Q: What chemical problem does this site pose?

A: The target, the ribonuclease P protein component from a Candidatus Falkowbacteria bacterium, mixes abundant positive charge with nonpolar side chains. A binder, here a 70-residue minibinder, must repay the cost of stripping water from that surface. Nothing here has been made or tested; structures and binding effects alike are predictions.

Q: Here is the target: MLRKENRIGLNKEFDRAFKLGQSFYGKILGIKCVPNNNDKNRFGILINTKVSKKAVVRNKIRREIREIIKARLESLKTGNDFVVIVFPLILDKNIQEIASEIDYALKRLRVVK

And the starting binder: EELEEIVKEFLSSIFEDFGVEDDEEDIEELLRVFRENGGVISAEFFELLAKILSKNNPDAKFEFELIEDQ

Here is the predicted structure of the unmutated complex.
């Protein structure tokens, strides 16, 4: 898959600095964070069929991530929107490993109280 | 605003992760929805994003679930 090259009107170095400050990239998932000017947090979970062609598998992963996030909502600073992006390697991980990655990501994003 | 640059990076990184080429028109439409909803990533924003990703991946369905802090 091609990495982005120079795009018209984009500053690649500037964009990287913002990425590092507001994104976590892991092998099994990524979490992106954007301030929302509200007193609540919102989470979106994005998964596609490239993770698994079986809907049952994708639905299980989504439910596991949902439960992990719900258990942590009270421990998070408010005012951010998050997107959890699921990568195919998540299939090699159990729920405890997924939860550990999410915990690490939230700490790296500095959104834990 | 700085938030729009951050949202652009967010979108660009999502498109890269799913092998979707940046379409300047799609990005501008997403940014417009972001602004119109008061500078937040709304359900409308997610719906549009999922539509764009699915359009560019005809054999893939993108699914989202919104979880609110309540």
């Amino acid at each position: 898959m091609l990495r982005k090259e120079n795009r018209i009107g984009l500053n690649k170095e500037f964009d990287r600095a913002f990425k590092l400050g507001q994104s976590f990239y892991g092998k099994i998932l990524g979490i992106k964070c954007v301030p929302n000017n509200n007193d609540k947090n919102r989470f979106g979970i994005l998964i596609n069929t490239k993770v698994s062609k079986k809907a049952v598998v994708r639905n299980k992963i989504r439910r596991e991530i949902r439960e992990i996030i719900k258990a942590r909502l009270e421990s998070l600073k408010t005012g951010n929107d998050f997107v959890v992006i699921v990568f195919p390697l998540i299939l090699d991980k159990n729920i405890q490993e997924i939860a550990s990655e999410i915990d690490y990501a939230l700490k790296r994003l500095r959104v834990v109280k | 605003e700085e938030l729009e640059e951050i949202v652009k990076e967010f979108l660009s990184s999502i498109f890269e992760d799913f092998g979707v080429e940046d379409d300047e028109e799609d990005i501008e439409e997403l940014l417009r929805v972001f602004r119109e909803n008061g500078g937040v990533i709304s359900a409308e924003f997610f719906e549009l994003l999922a539509k764009i990703l699915s359009k560019n991946n005809p054999d893939a369905k993108f699914e989202f679930e919104l979880i609110e802090d309540q």

If the first step introduces D17R, N57Y, K61T and D69N, should we expect improvement?

A: No, expect a decline. Neither this variant nor the start settles into a reliable pose, so contacts cannot explain it. The start remains the running best.

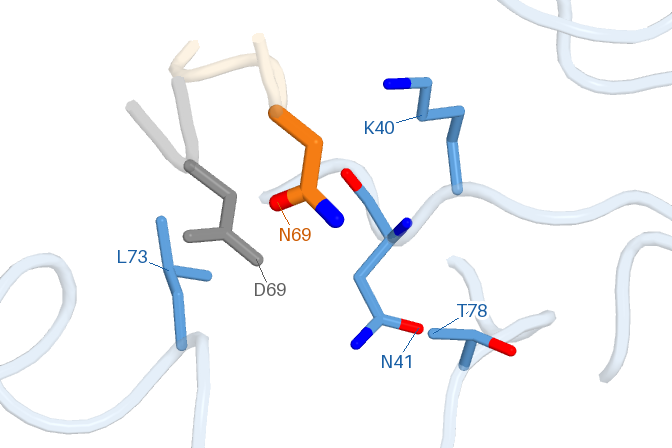
D69N near target Lys40, Asn41 and Leu73, with the old side chain gray, the new one orange and target residues blue. Here and below, any dashes link polar atoms that lie close in one sampled model; the text follows the consensus of the predictions, so the two can differ.

Q: True or false: E16A would favor binding.

A: False; predicted binding is about the same. Ala16, in the binder's first helix, makes no steady contact, and the change is dropped.

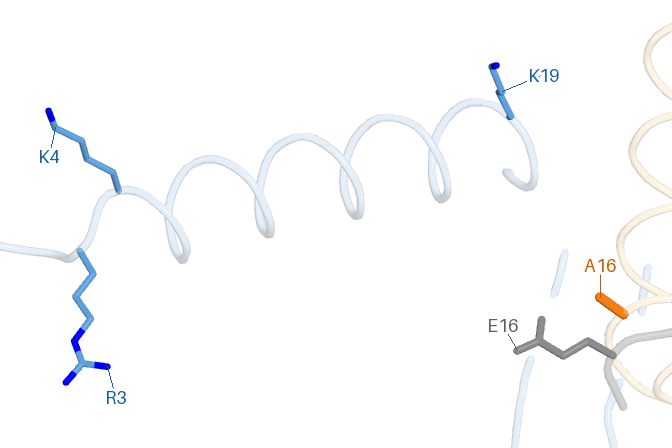
E16A near target Arg3, Lys4 and Lys19.

Q: Does a variant with E9Y, D22S, E65A and I67A bind less or more avidly than the running best?

A: Less avidly, as modelled, so it is dropped. Removing acids may hurt against a basic target, but without a dependable pose that is a guess.

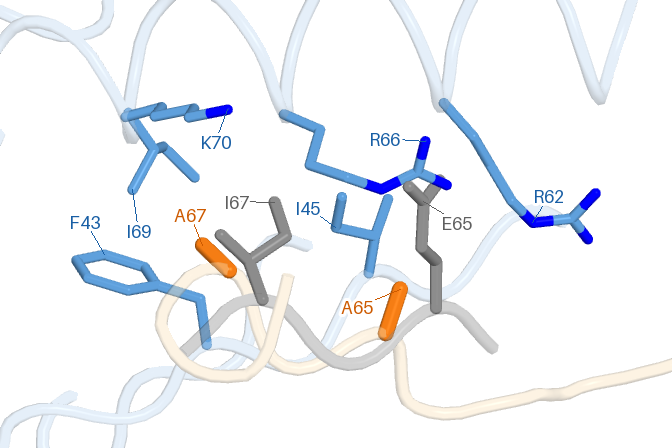
I67A and E65A near target Phe43, Ile45, Arg62 and Arg66.

Q: Does A60Q lose or gain affinity?

A: Neither, by prediction. The binder's placement stays uncertain with glutamine in this loop, and the start is retained.

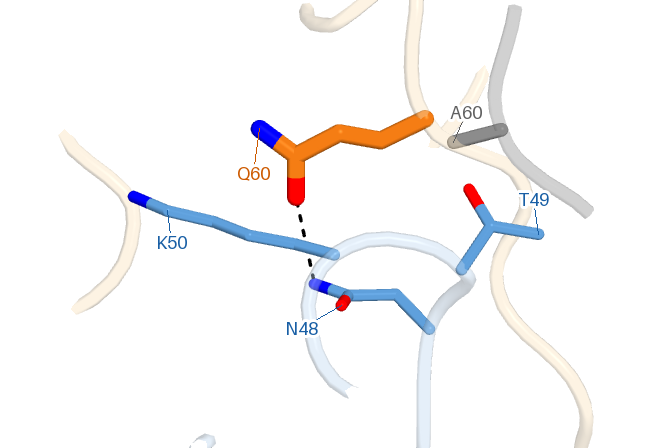
A60Q near target Asn48, Thr49 and Lys50.

Q: What would you expect from F10M?

A: Expect stronger binding, probably. The binder now takes a defined position, with Met10 of its first helix against target Lys32, Val34 and Val83. Flexible methionine may fit this strand surface better than a rigid ring. This becomes the running best.

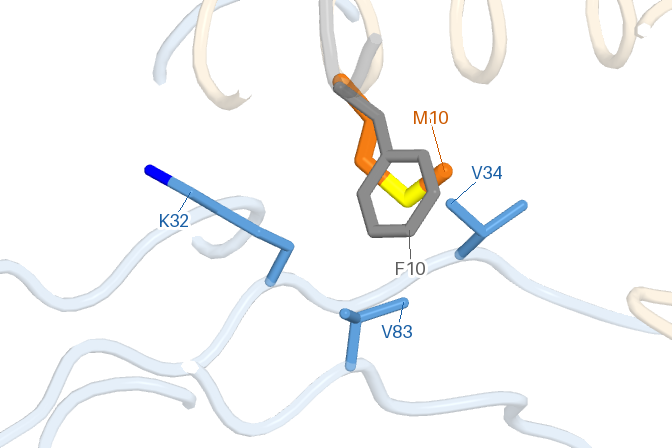
F10M near target Lys32, Val34 and Val83.

Q: If we add A60Q and L66Y, should we expect improvement?

A: Yes, improvement is expected, and both are kept. Binder Ala60 rests against target Asn48 and Lys50; Gln60 still touches Lys50 and hydrogen-bonds to Asn48. In the binder's strand, Tyr66 keeps leucine's contact with target Arg42 and adds a hydrogen bond. Both offer polar groups to polar neighbors, but the credit cannot be divided, since A60Q alone was tried only on an unsettled binder.

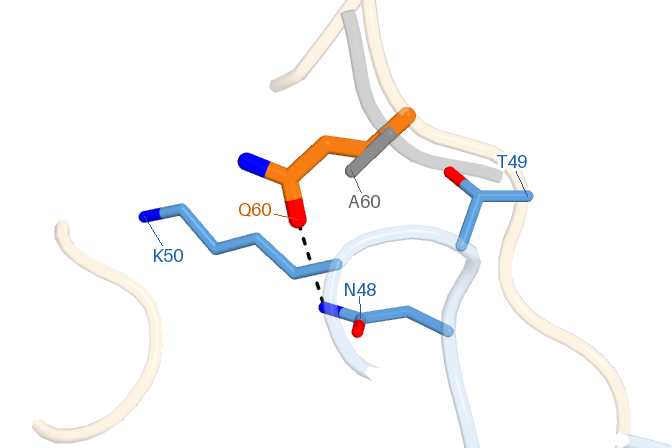
A60Q beside target Asn48, Thr49 and Lys50.

Q: True or false: I41L, F62L, I67L and E68D together would favor binding.

A: False; predicted binding is far worse, and all are dropped. The new leucines keep their predecessors' partners. Binder Glu68, however, has a salt bridge to target Arg42, whereas Asp68 only grazes target Asn41. The shorter acid probably cannot reach, though the other changes may contribute.

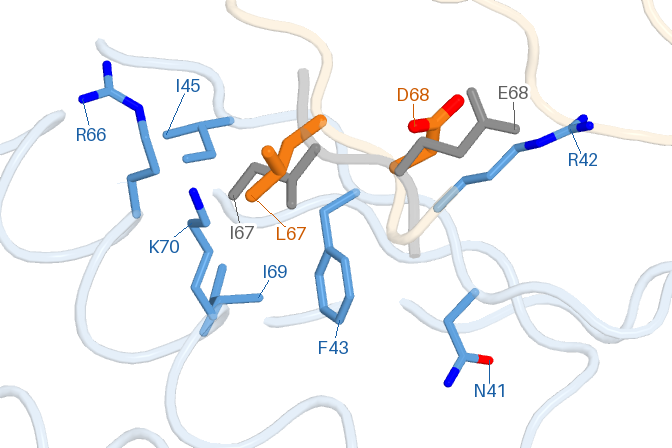
I67L and E68D near target Asn41, Arg42, Phe43 and Arg66.

Q: With Y66L and E68K, does the binder hold on less or more avidly?

A: Much less avidly in the prediction, so neither is kept. Binder Leu66 loses tyrosine's hydrogen bond to target Arg42 and only brushes it. Lys68 loses the salt bridge and plausibly repels that arginine.

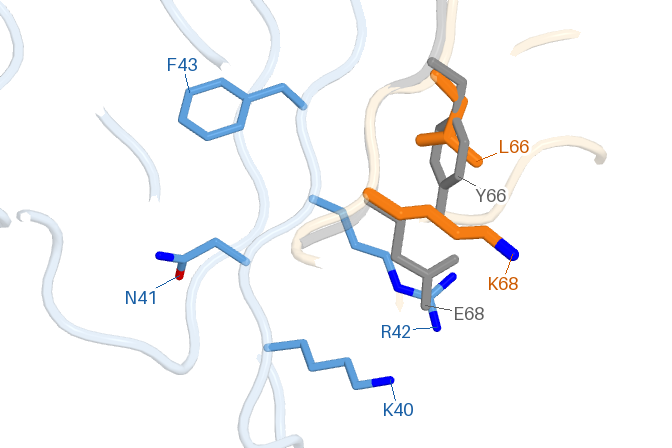
E68K and Y66L near target Lys40, Arg42 and Phe43.

Q: Do Q60E and E63D lose or gain affinity?

A: They lose predicted affinity and are dropped. Binder Glu60 keeps the hydrogen bond to target Asn48, and Asp63, like Glu63, pairs its backbone with target Ile47 and forms salt bridges to Arg58 and Arg62. These contacts do not explain the loss, though binder Glu68 no longer packs against target Arg42, perhaps reflecting a shifted strand.

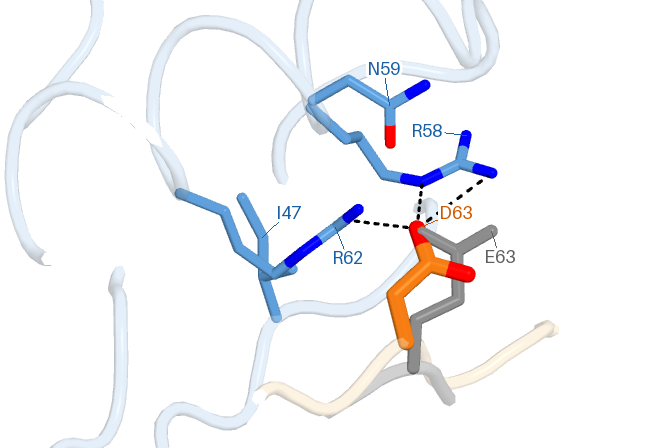
E63D near target Ile47, Arg58 and Arg62.

Q: What would you expect from I6L with I41L?

A: Probably stronger binding, making this the running best. In the binder's first helix, Ile6 touches target Val34 and Pro35, while Leu6 touches Lys19 and Pro35. Loop residue Leu41 keeps isoleucine's contacts with target Val34 and Asp81, and binder Leu49 gains contact with target Leu46. Different branching may ease the packing, but neither change is isolated.

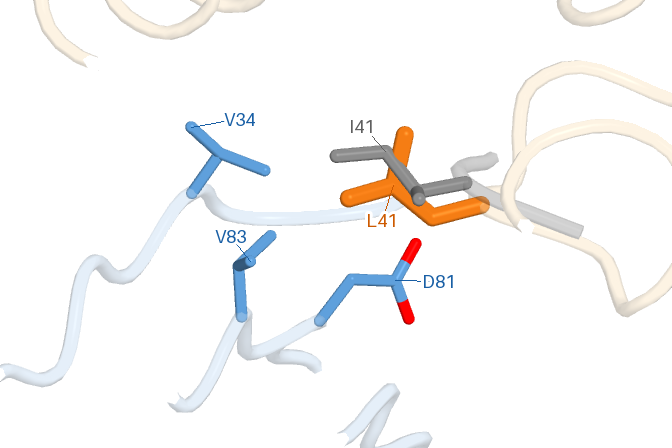
I41L near target Val34, Asp81 and Val83.

Q: Should we expect D23S and V40G to improve the binder?

A: No, expect a decline, so both are dropped. Binder position 23 has no steady contact either way. Val40 lies against target Arg42, which Gly40 hardly reaches, and the bonds from binder Tyr66 and Glu68 to that arginine disappear. Valine may hold it in place for them.

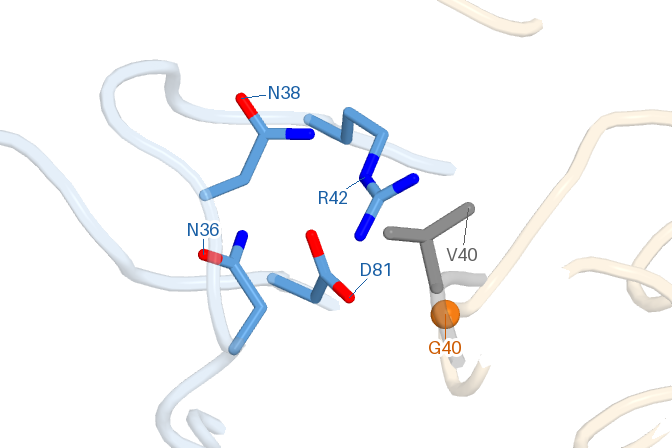
V40G near target Asn36, Arg42 and Asp81.

Q: True or false: E5R would favor binding.

A: False; no meaningful difference is predicted. Neither side chain at this position in the binder's first helix steadily touches the target, which may be why reversing the charge is tolerated. The running best stands.

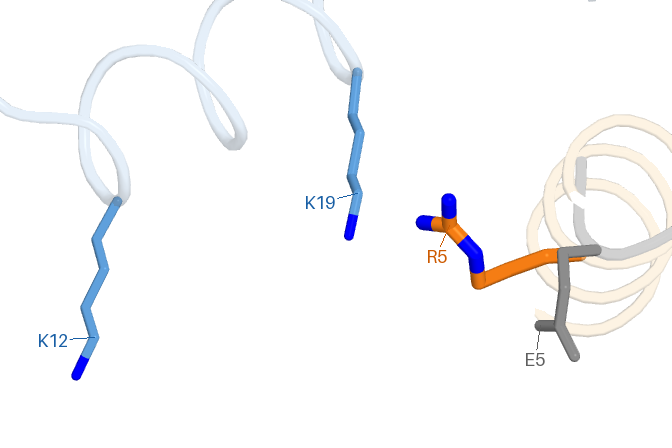
E5R near target Lys12 and Lys19.

Q: Does a variant with E9D, G38F, L49M and F64T bind less or more avidly?

A: Less avidly, as computed, and it is dropped. Leu49, in the binder's third helix, sits against target Leu46, which Met49 only skims. Binder Thr64 loses phenylalanine's faint touch on that leucine, while positions 9 and 38 are marginal throughout. Other binder residues gain contact with Leu46, so the cause is unclear.

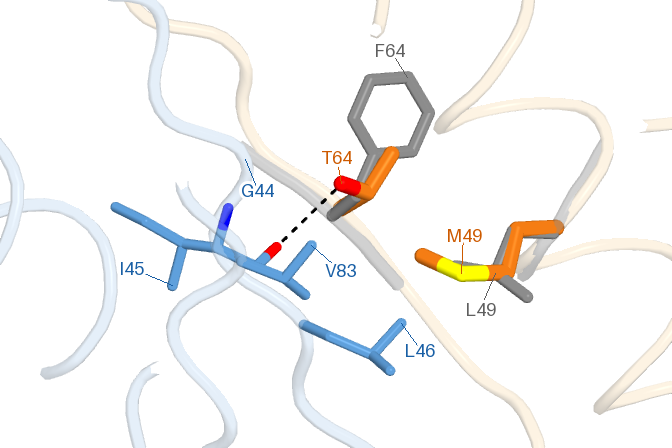
F64T and L49M near target Ile45, Leu46 and Val83.

Q: Do A50F, Y66S, E68D and D69Q lose or gain affinity?

A: They lose a great deal of predicted affinity and are dropped. No reliable pose remains. Binder Tyr66 and Glu68, both partners of target Arg42, are shortened, which fits earlier losses. Yet replacing binder Asp69, whose backbone pairs with target Asn41, or enlarging Ala50 beside target Leu46 could also matter.

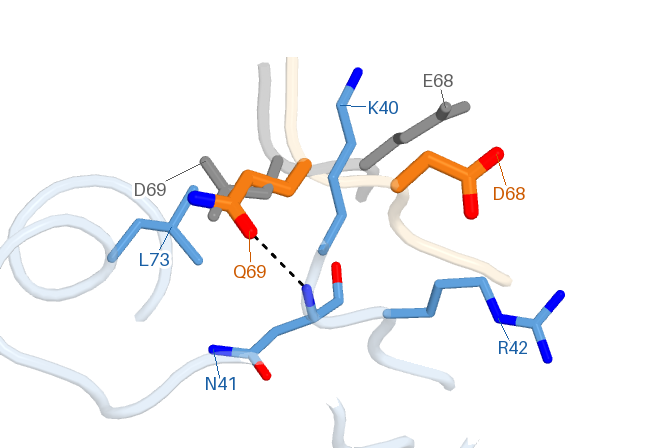
D69Q and E68D near target Lys40, Asn41, Arg42 and Leu73.

Q: What would you expect from L6F, G39N, E63L and E65Q?

A: Expect far weaker binding, so none is kept. The pose again becomes uncertain. Binder Glu63 forms salt bridges to target Arg58 and Arg62, and Glu65 to Arg62 and Arg66; leucine and glutamine cannot supply that charge. This is a likely cause, though the bulkier Phe6 and the loop's Asn39 may share the blame.

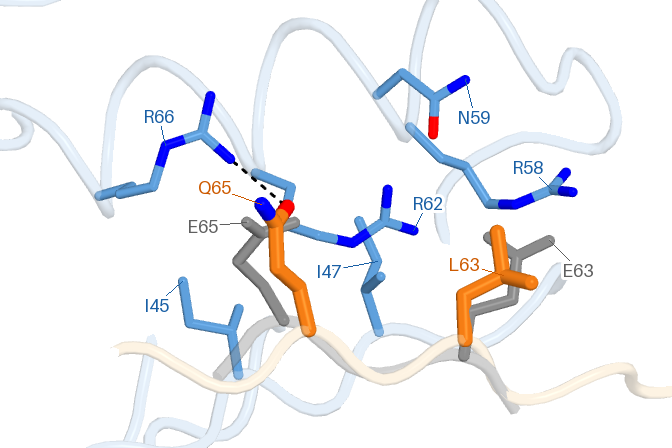
E65Q and E63L near target Arg58, Arg62 and Arg66.

Q: If we introduce E1N, E2I, E5R and F18Y, should we expect improvement?

A: Yes, improvement is expected, and all are kept. Binder positions 1, 2 and 5 lack steady contacts before and after, and Tyr18 in the first helix rests on target Ile85 as phenylalanine does. The contacts leave the gain unexplained.

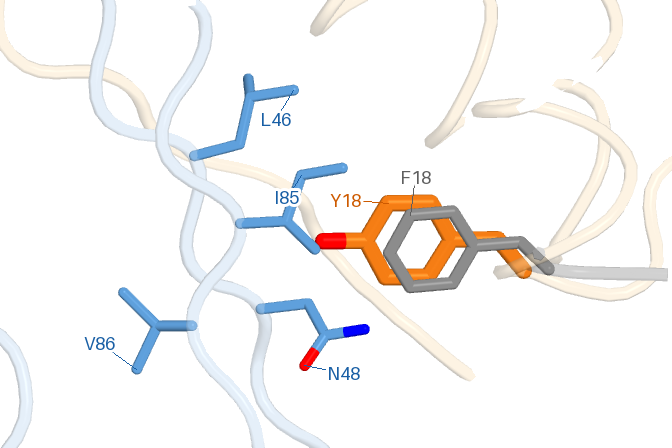
F18Y near target Leu46, Asn48 and Ile85.

Q: Which design is best overall?

A: That last one, with a confidently modelled interface and far better predicted binding than the start. It carries E1N, E2I, E5R, I6L, F10M, F18Y, I41L, A60Q and L66Y.

Its sequence is: NILERLVKEMLSSIFEDYGVEDDEEDIEELLRVFRENGGVLSAEFFELLAKILSKNNPDQKFEFEYIEDQ

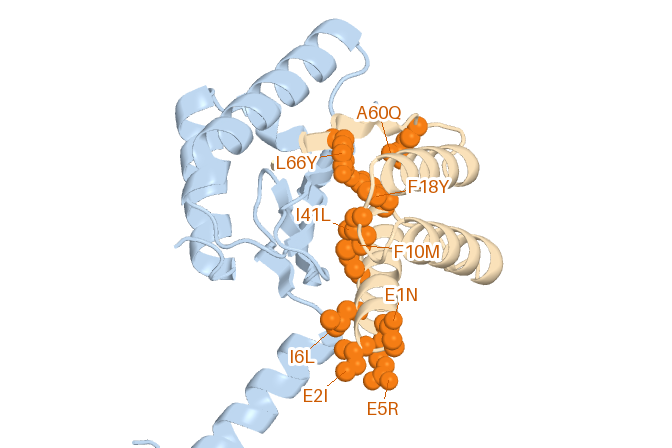
The final complex, with the target pale blue, the binder pale orange and side chains that differ from the start as orange spheres.

Q: So what does this target want from a binder?

A: The predictions favor a strand running along the target's own, with binder Glu63, Glu65, Ile67 and Asp69 pairing their backbones with target Ile47, Ile45, Phe43 and Asn41. They favor long acids at binder positions 63 and 65, facing target Arg58, Arg62 and Arg66, and at 68, facing Lys40 and Arg42. Binder Val40 and Tyr66 also lie against Arg42, and Gln60 offers an amide to target Asn48.

The target's nonpolar surface around Pro35, Val34, Val83, Ile85 and Leu46 is covered by binder Leu6, Met10, Ile14, Tyr18, Leu41, Phe46 and Leu49. Methionine at 10 is the only gain traced to a single change.

The predictions disfavor shortening, neutralizing or reversing the strand's glutamates, and shrinking binder Val40 or Tyr66, although each of those warnings comes from changes made in combination.